Designing a minibinder for Lactobacillus gasseri ribosomal RNA large subunit methyltransferase H

Target sequence: MNIKIVCVGKLKEKYFKDGIAEYVKRMGRFAKVKIIQVPDEKAPEKLSPAEMEQVKEIEGKRILDKIKDKEYVYVTAIKGKERTSEDFAKELADLTTYGHSDITFVIGGSLGTSNAVNKRADDLISFGKFTMPHQLMRLVLVEQIYRAFMINSGSPYHK

Starting binder: GDDDDDDDDNSDLNMLVKIAKEFDDAGDEEFRKVLKKNGFKSLDEFVDAVKKFAKTAKKDFDLYQEHARKITDIYLFLKKNYERFLKKQ

Structure prediction before any mutation:
């Protein structure tokens, strides 16, 4: 199983960098996990709706350049479907059972993802109803993937 | 002791704590339930855990992982419930 996480922006804090790297290492017994960062688009503090869409489109092209046609793609989005950790774990197990071995997760920038990225998605997944800091969201996604593997292996890690 | 806030200049964790304080100041009962479920008797205990998480080295990943799991649960609660919370304001 190959998991790819395509993220806009870079991690700044060592505790995010080191912790996420260790999660990736520990998931190695379940999956080869790779994180790809693409640059965020610099923008003024205040943006019109049209300028916001332009930033998302630029970042969206950078994201899509890292995704091949045959991958199964989750895109994190506020409008996406919310899942429990148990539901998410079942979905990942089902994807593997039905022959999807290359799975990609996308974390957009602070403005979210473009229409083109959303259209590429095989599944829109929500981790909540508002925008939070996306470095923390990256840790949360990595932890939730790890938790899914622990649930599927019968580990008490998940309460 | 350290009577300053987080001096690591971490806006992500500071924002998480700020939003958690908004829920606690409002007396949100569902937020207080998720704190207790994760072993926190108060918001202050959660804030202390966030500070420890920010200072935890990769040498002690079991401790890092325990804090990360609890922080993830609180994060997901806050994200899921923020719209409801704002309507209540």
């Amino acid at each position: 199983m190959n998991i790819k996480i395509v993220c806009v922006g870079k991690l700044k804090e060592k505790y995010f960098k080191d912790g996420i790297a260790e999660y990736v290492k520990r998931m190695g017994r379940f999956a080869k996990v790779k994180i790809i960062q693409v640059p965020d688009e610099k923008a003024p503090e205040k943006l019109s709706p049209a300028e916001m869409e332009q930033v998302k489109e630029i970042e969206g092209k950078r994201i899509l350049d890292k995704i091949k046609d045959k991958e199964y793609v989750y895109v994190t989005a506020i409008k996406g479907k919310e899942r429990t950790s148990e539901d998410f774990a079942k979905e990942l197990a089902d994807l593997t059972t039905y022959g999807h071995s290359d799975i990609t997760f996308v974390i957009g920038g602070s403005l979210g993802t473009s229409n083109a990225v959303n259209k590429r998605a095989d599944d829109l997944i929500s981790f909540g109803k508002f925008t939070m800091p996306h470095q923390l969201m990256r840790l949360v996604l990595v932890e939730q993937i790890y938790r899914a593997f622990m649930i599927n292996s019968g580990s008490p890690y998940h309460k | 002791g350290d009577d300053d806030d987080d001096d690591d200049d971490n806006s992500d964790l500071n924002m998480l704590v700020k939003i958690a304080k908004e829920f606690d100041d409002a007396g949100d009962e569902e937020f207080r339930k998720v704190l207790k479920k994760n072993g926190f008797k108060s918001l202050d205990e959660f804030v202390d855990a966030v500070k420890k998480f920010a200072k935890t080295a990769k040498k002690d990943f079991d401790l890092y992982q325990e804090h990360a799991r609890k922080i993830t649960d609180i994060y997901l609660f806050l994200k899921k419930n923020y719209e409801r919370f704002l309507k209540k304001q």

All structures and binding effects here are computed, not measured, and may be mistaken.

Does changing binder tyrosine 64 to tryptophan and arginine 69 to glutamine improve affinity? Tyr64 touches target Tyr15 and Gly19, while Arg69 meets target Arg147 and Tyr157. No, predicted affinity is steady, and the starting design remains the current lead. Trp64 reaches target Tyr23 but loses a hydrogen bond to the Tyr15 backbone, and Gln69 gains one to the Tyr157 backbone. These changes may offset each other.

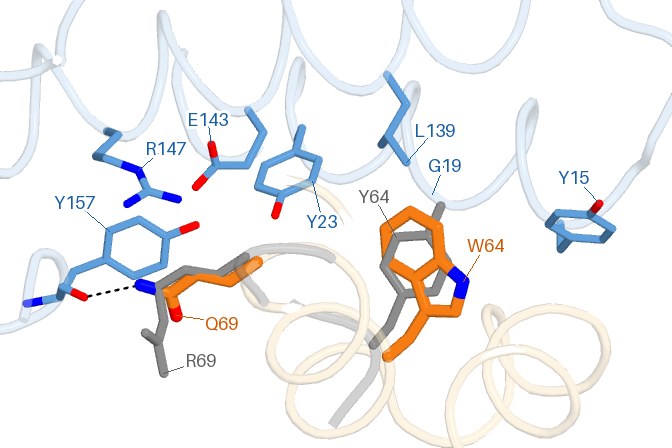
Tyrosine 64 to tryptophan and arginine 69 to glutamine, with old side chains gray, new ones orange, and target residues, including Tyr15, Tyr23 and Tyr157, blue. Here and below, any dashes link polar atoms that lie close in one sampled model; some don't hold up in repeat predictions, and the text doesn't count them.

Is changing binder lysine 52 to glutamate and lysine 79 to serine beneficial, detrimental or neutral? Lys52 has no lasting target contact, while Lys79 lies against target Phe127, Gly128, Phe130 and Met132. It is predicted to be highly beneficial, and this design becomes the current lead. Ser79 hydrogen-bonds to the backbone of that target loop, and its own backbone bonds with that of target Lys129. Glu52 stays off the interface. Removing a long, charged side chain may let the loop sit closer, though the trial isolates neither substitution.

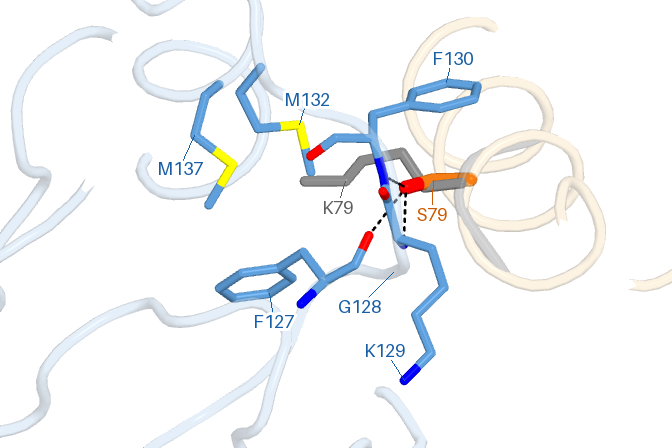
Lysine 79 to serine, beside target Phe127, Gly128, Lys129 and Phe130.

Suppose the binder changes methionine 15 to glutamine, phenylalanine 61 to proline, threonine 72 to valine and glutamate 83 to tyrosine. What happens to binding? On the target, Met15 touches Pro133; Phe61 touches Glu22, Tyr23 and Arg26; Thr72 touches Val140, Glu143 and Gln144; and Glu83 touches Lys129. Little change is predicted, so the current lead stands. Pro61 keeps only Glu22, while the others retain their partners, suggesting some tolerance at these positions.

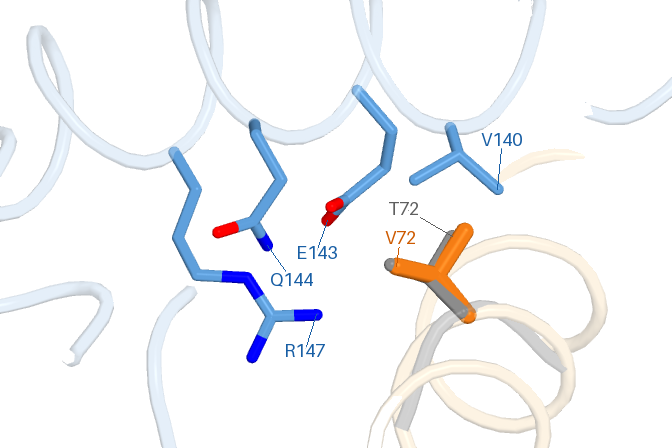
Threonine 72 to valine, beside target Val140, Glu143 and Gln144.

Would affinity rise on changing binder alanine 54 to leucine and glutamate 83 to aspartate? They contact target Tyr15 and Lys129, respectively. No, computed affinity holds level, and neither is kept. Leu54 still meets Tyr15, and Asp83 adds a salt bridge to Lys129, which may be worth little in competition with water.

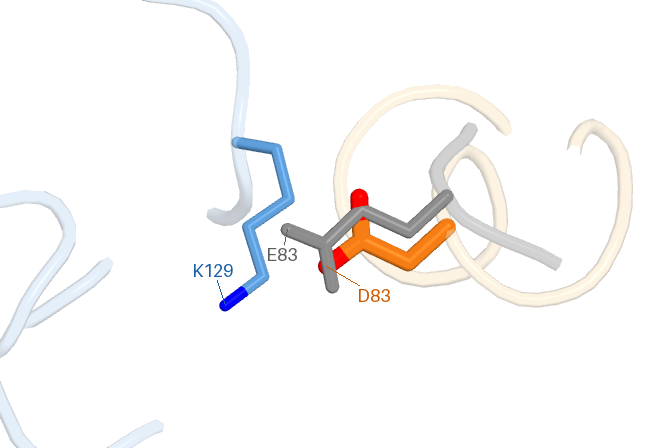
Glutamate 83 to aspartate, beside target Lys129.

Which word fits changing binder phenylalanine 23 to tyrosine, alanine 54 to valine, glutamine 65 to methionine and aspartate 73 to asparagine: beneficial, detrimental or neutral? Phe23 is off the interface, Ala54 touches target Tyr15, Gln65 meets target Tyr23, Tyr146 and Tyr157, and Asp73 forms a salt bridge with target Arg147. Slightly beneficial, by prediction, and all four enter the current lead. Met65 gives up a hydrogen bond but rests against target Tyr23, Arg26 and Tyr146. Asn73 hydrogen-bonds to target Arg147 and the Lys159 backbone, and the other two gain no partners. Methionine may suit its aromatic neighbours, but the credit belongs to the group.

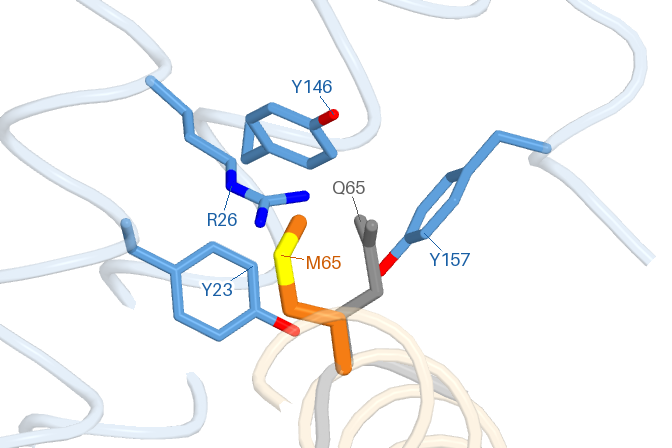
Glutamine 65 to methionine, among target Tyr23, Arg26, Tyr146 and Tyr157.

What would follow from changing binder tyrosine 64 to histidine? Tyr64 now touches target Gly19 and Tyr23 and hydrogen-bonds to the Tyr15 backbone. Modelled binding hardly moves, so tyrosine stays. His64 bonds to the backbones of both Tyr15 and Gly19 but leaves Tyr23, perhaps an even trade of nonpolar for polar contact.

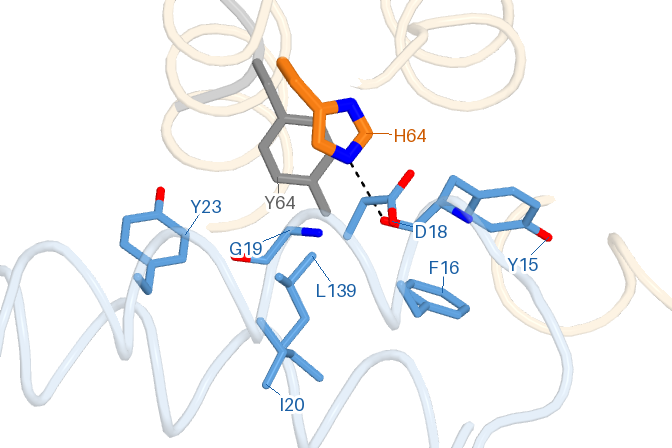
Tyrosine 64 to histidine, near target Tyr15, Asp18, Gly19 and Tyr23.

Does the binder gain affinity by changing valine 54 to alanine, methionine 65 to glutamine, threonine 72 to isoleucine and leucine 76 to isoleucine? On the target, Val54 meets Tyr15; Met65 meets Tyr23, Arg26 and Tyr146; Thr72 meets Val140, Glu143 and Gln144; and Leu76 meets Phe127 and Gln144. No, predicted affinity drops, and the set is discarded. Ala54 and Gln65 resume their earlier contacts, Ile72 exchanges Gln144 for target Leu139, and Ile76 loses Phe127. The isoleucines may fit less snugly, although the reversions could also contribute.

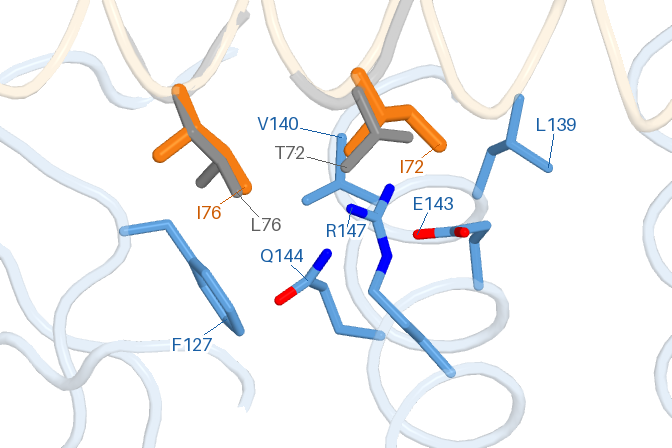
Threonine 72 to isoleucine and leucine 76 to isoleucine, near target Phe127, Leu139 and Gln144.

Should changing binder glutamate 83 to tyrosine and leucine 86 to lysine be called beneficial, detrimental or neutral? Glu83 rests on target Lys129, and Leu86 has no regular partner. The prediction is neutral, leaving the current lead in place. Tyr83 keeps the Lys129 contact and Lys86 finds none, which probably explains the result.

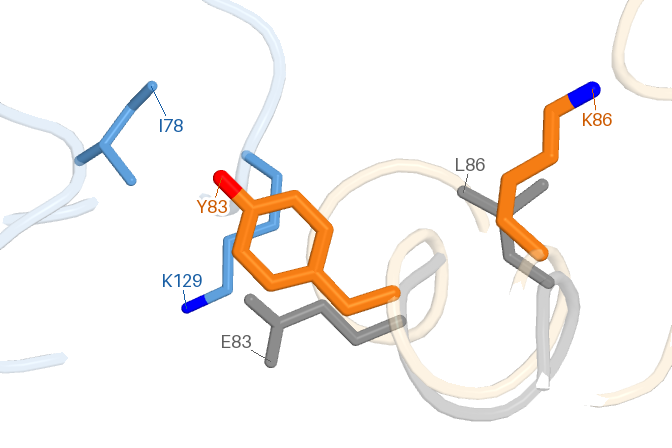
Glutamate 83 to tyrosine and leucine 86 to lysine, with target Ile78 and Lys129.

Suppose the substitution is binder lysine 80 to arginine. How does binding respond? Lys80 touches target Glu82 and hydrogen-bonds to the backbone of target Arg83. Little change is expected, and lysine is retained. Arg80 makes the same contacts, as seems natural for another long, positive side chain.

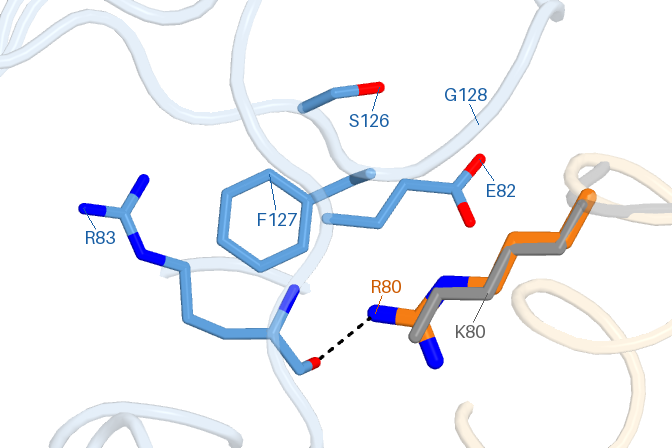
Lysine 80 to arginine, beside target Glu82 and Arg83.

Can changing binder serine 79 to methionine improve affinity? Ser79 hydrogen-bonds to the target backbone at Phe127, Lys129 and Phe130. No, modelled affinity is steady, and serine stays. Met79 loses the side-chain hydrogen bonds, keeps the backbone link to Lys129, and lies against target Phe130 and Met132. Either nonpolar contact compensates, or the hydroxyl may matter little.

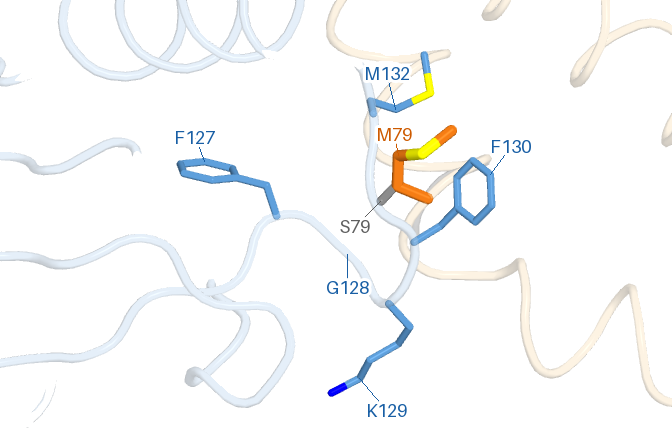
Serine 79 to methionine, beside target Lys129, Phe130 and Met132.

Is it beneficial, detrimental or neutral to change binder asparagine 10 to serine and lysine 80 to glutamine? Asn10 hydrogen-bonds to target Tyr15, and Lys80 meets target Glu82 and Arg83. Neutral, as computed, so neither carries forward. Ser10 bonds through its backbone to target Glu13 instead, and Gln80 keeps only Glu82. The lost hydrogen bonds appear dispensable or replaceable.

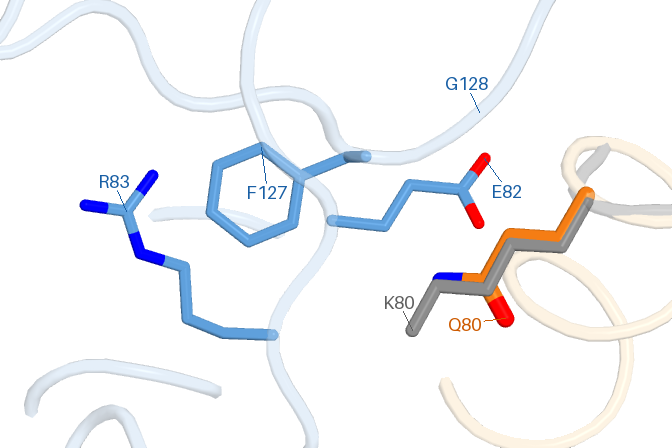
Lysine 80 to glutamine, beside target Glu82 and Arg83.

Imagine changing binder leucine 13 to tyrosine, lysine 58 to glutamine, alanine 68 to glycine and tyrosine 75 to tryptophan. What becomes of binding? On the target, Leu13 touches Tyr15 and Phe16; Lys58 touches Asp18; Ala68 touches Tyr23; and Tyr75 touches Phe130, Met132, Leu136 and Val140. It is predicted to weaken greatly, so the current lead stands. Tyr13 adds Leu136 and Gln58 hydrogen-bonds to Asp18, but Gly68 only grazes Tyr23 and Trp75 loses Val140. Binder Asp12 also loses its bonds to the target backbone at Gln135 and Leu136. Larger rings may disturb the fit, and glycine may loosen the helix, but no single cause is isolated.

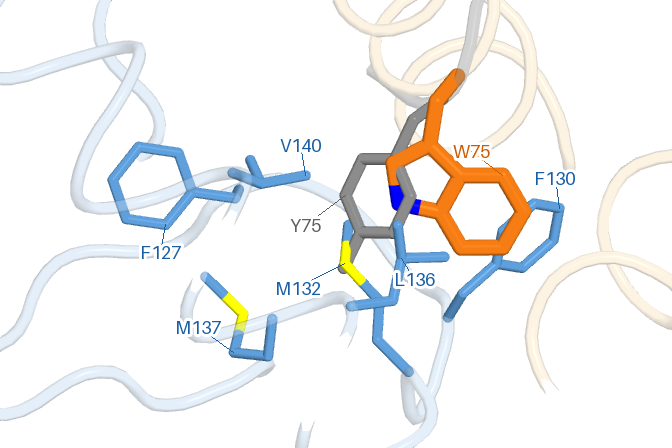
Tyrosine 75 to tryptophan, among target Phe130, Met132, Leu136 and Val140.

Is affinity improved by changing binder phenylalanine 61 to asparagine? In the current lead, Phe61 lies against target Asp18 and Glu22. Yes, predicted affinity improves slightly, and the substitution is kept. Asn61 hydrogen-bonds to Glu22, suggesting that a small amide suits this acidic patch better than a nonpolar ring.

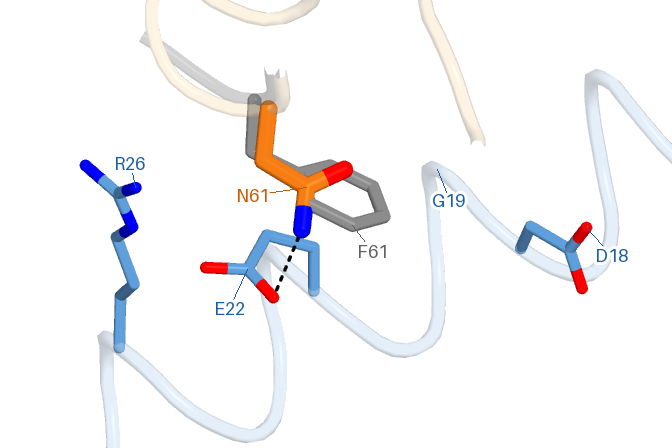
Phenylalanine 61 to asparagine, near target Asp18, Glu22 and Arg26.

How would you class changing binder serine 79 to alanine and lysine 80 to serine: beneficial, detrimental or neutral? Ser79 bonds to the target loop around Lys129, and Lys80 meets target Glu82 and Arg83. The computed effect is neutral, and neither is adopted. Ser80 hydrogen-bonds to Glu82, while Ala79 touches target Gly128 and keeps the backbone link to Lys129. Serine, methionine and alanine all make this link, which the original lysine lacks, so it may matter more than the hydroxyl.

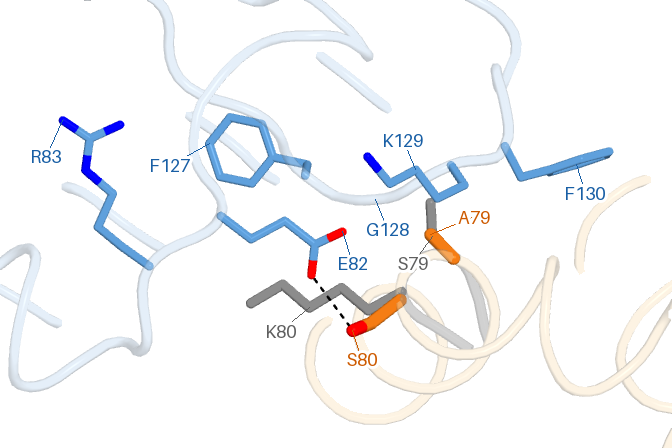
Serine 79 to alanine and lysine 80 to serine, near target Glu82, Gly128 and Lys129.

The best design carries Tyr23, Glu52, Val54, Asn61, Met65, Asn73 and Ser79, and is predicted to bind far better than the start: GDDDDDDDDNSDLNMLVKIAKEYDDAGDEEFRKVLKKNGFKSLDEFVDAVKEFVKTAKKDNDLYMEHARKITNIYLFLSKNYERFLKKQ

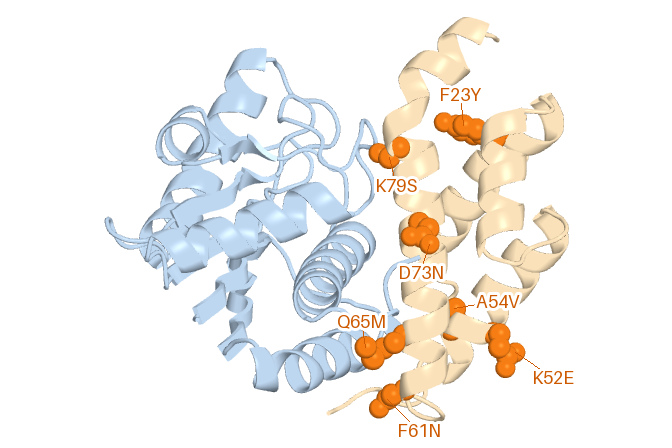
The final complex, with the target pale blue, the binder pale orange, and side chains that differ from the start as orange spheres.

The predictions favor a binder that covers the target's nonpolar surface around Phe127, Phe130, Met132, Leu136 and Val140, here using Leu16, Thr72, Tyr75 and Leu76. Binder Leu13 and Ala68 meet target Phe16 and Tyr23, while binder Asp12 and Tyr64 hydrogen-bond to the target backbone. The predictions also favor an uncharged residue at binder position 79 that permits backbone pairing with target Lys129, and a small hydrogen-bond donor at 61 facing target Glu22. Binder Met65 and Asn73 are supported only as part of a group, and positions 80 and 83 accept varied side chains without predicted gain.

The combinations to avoid are those that put isoleucine at binder positions 72 and 76, or larger rings at 13 and 75 with glycine at 68, bearing in mind that each accompanies other substitutions when predicted binding falls.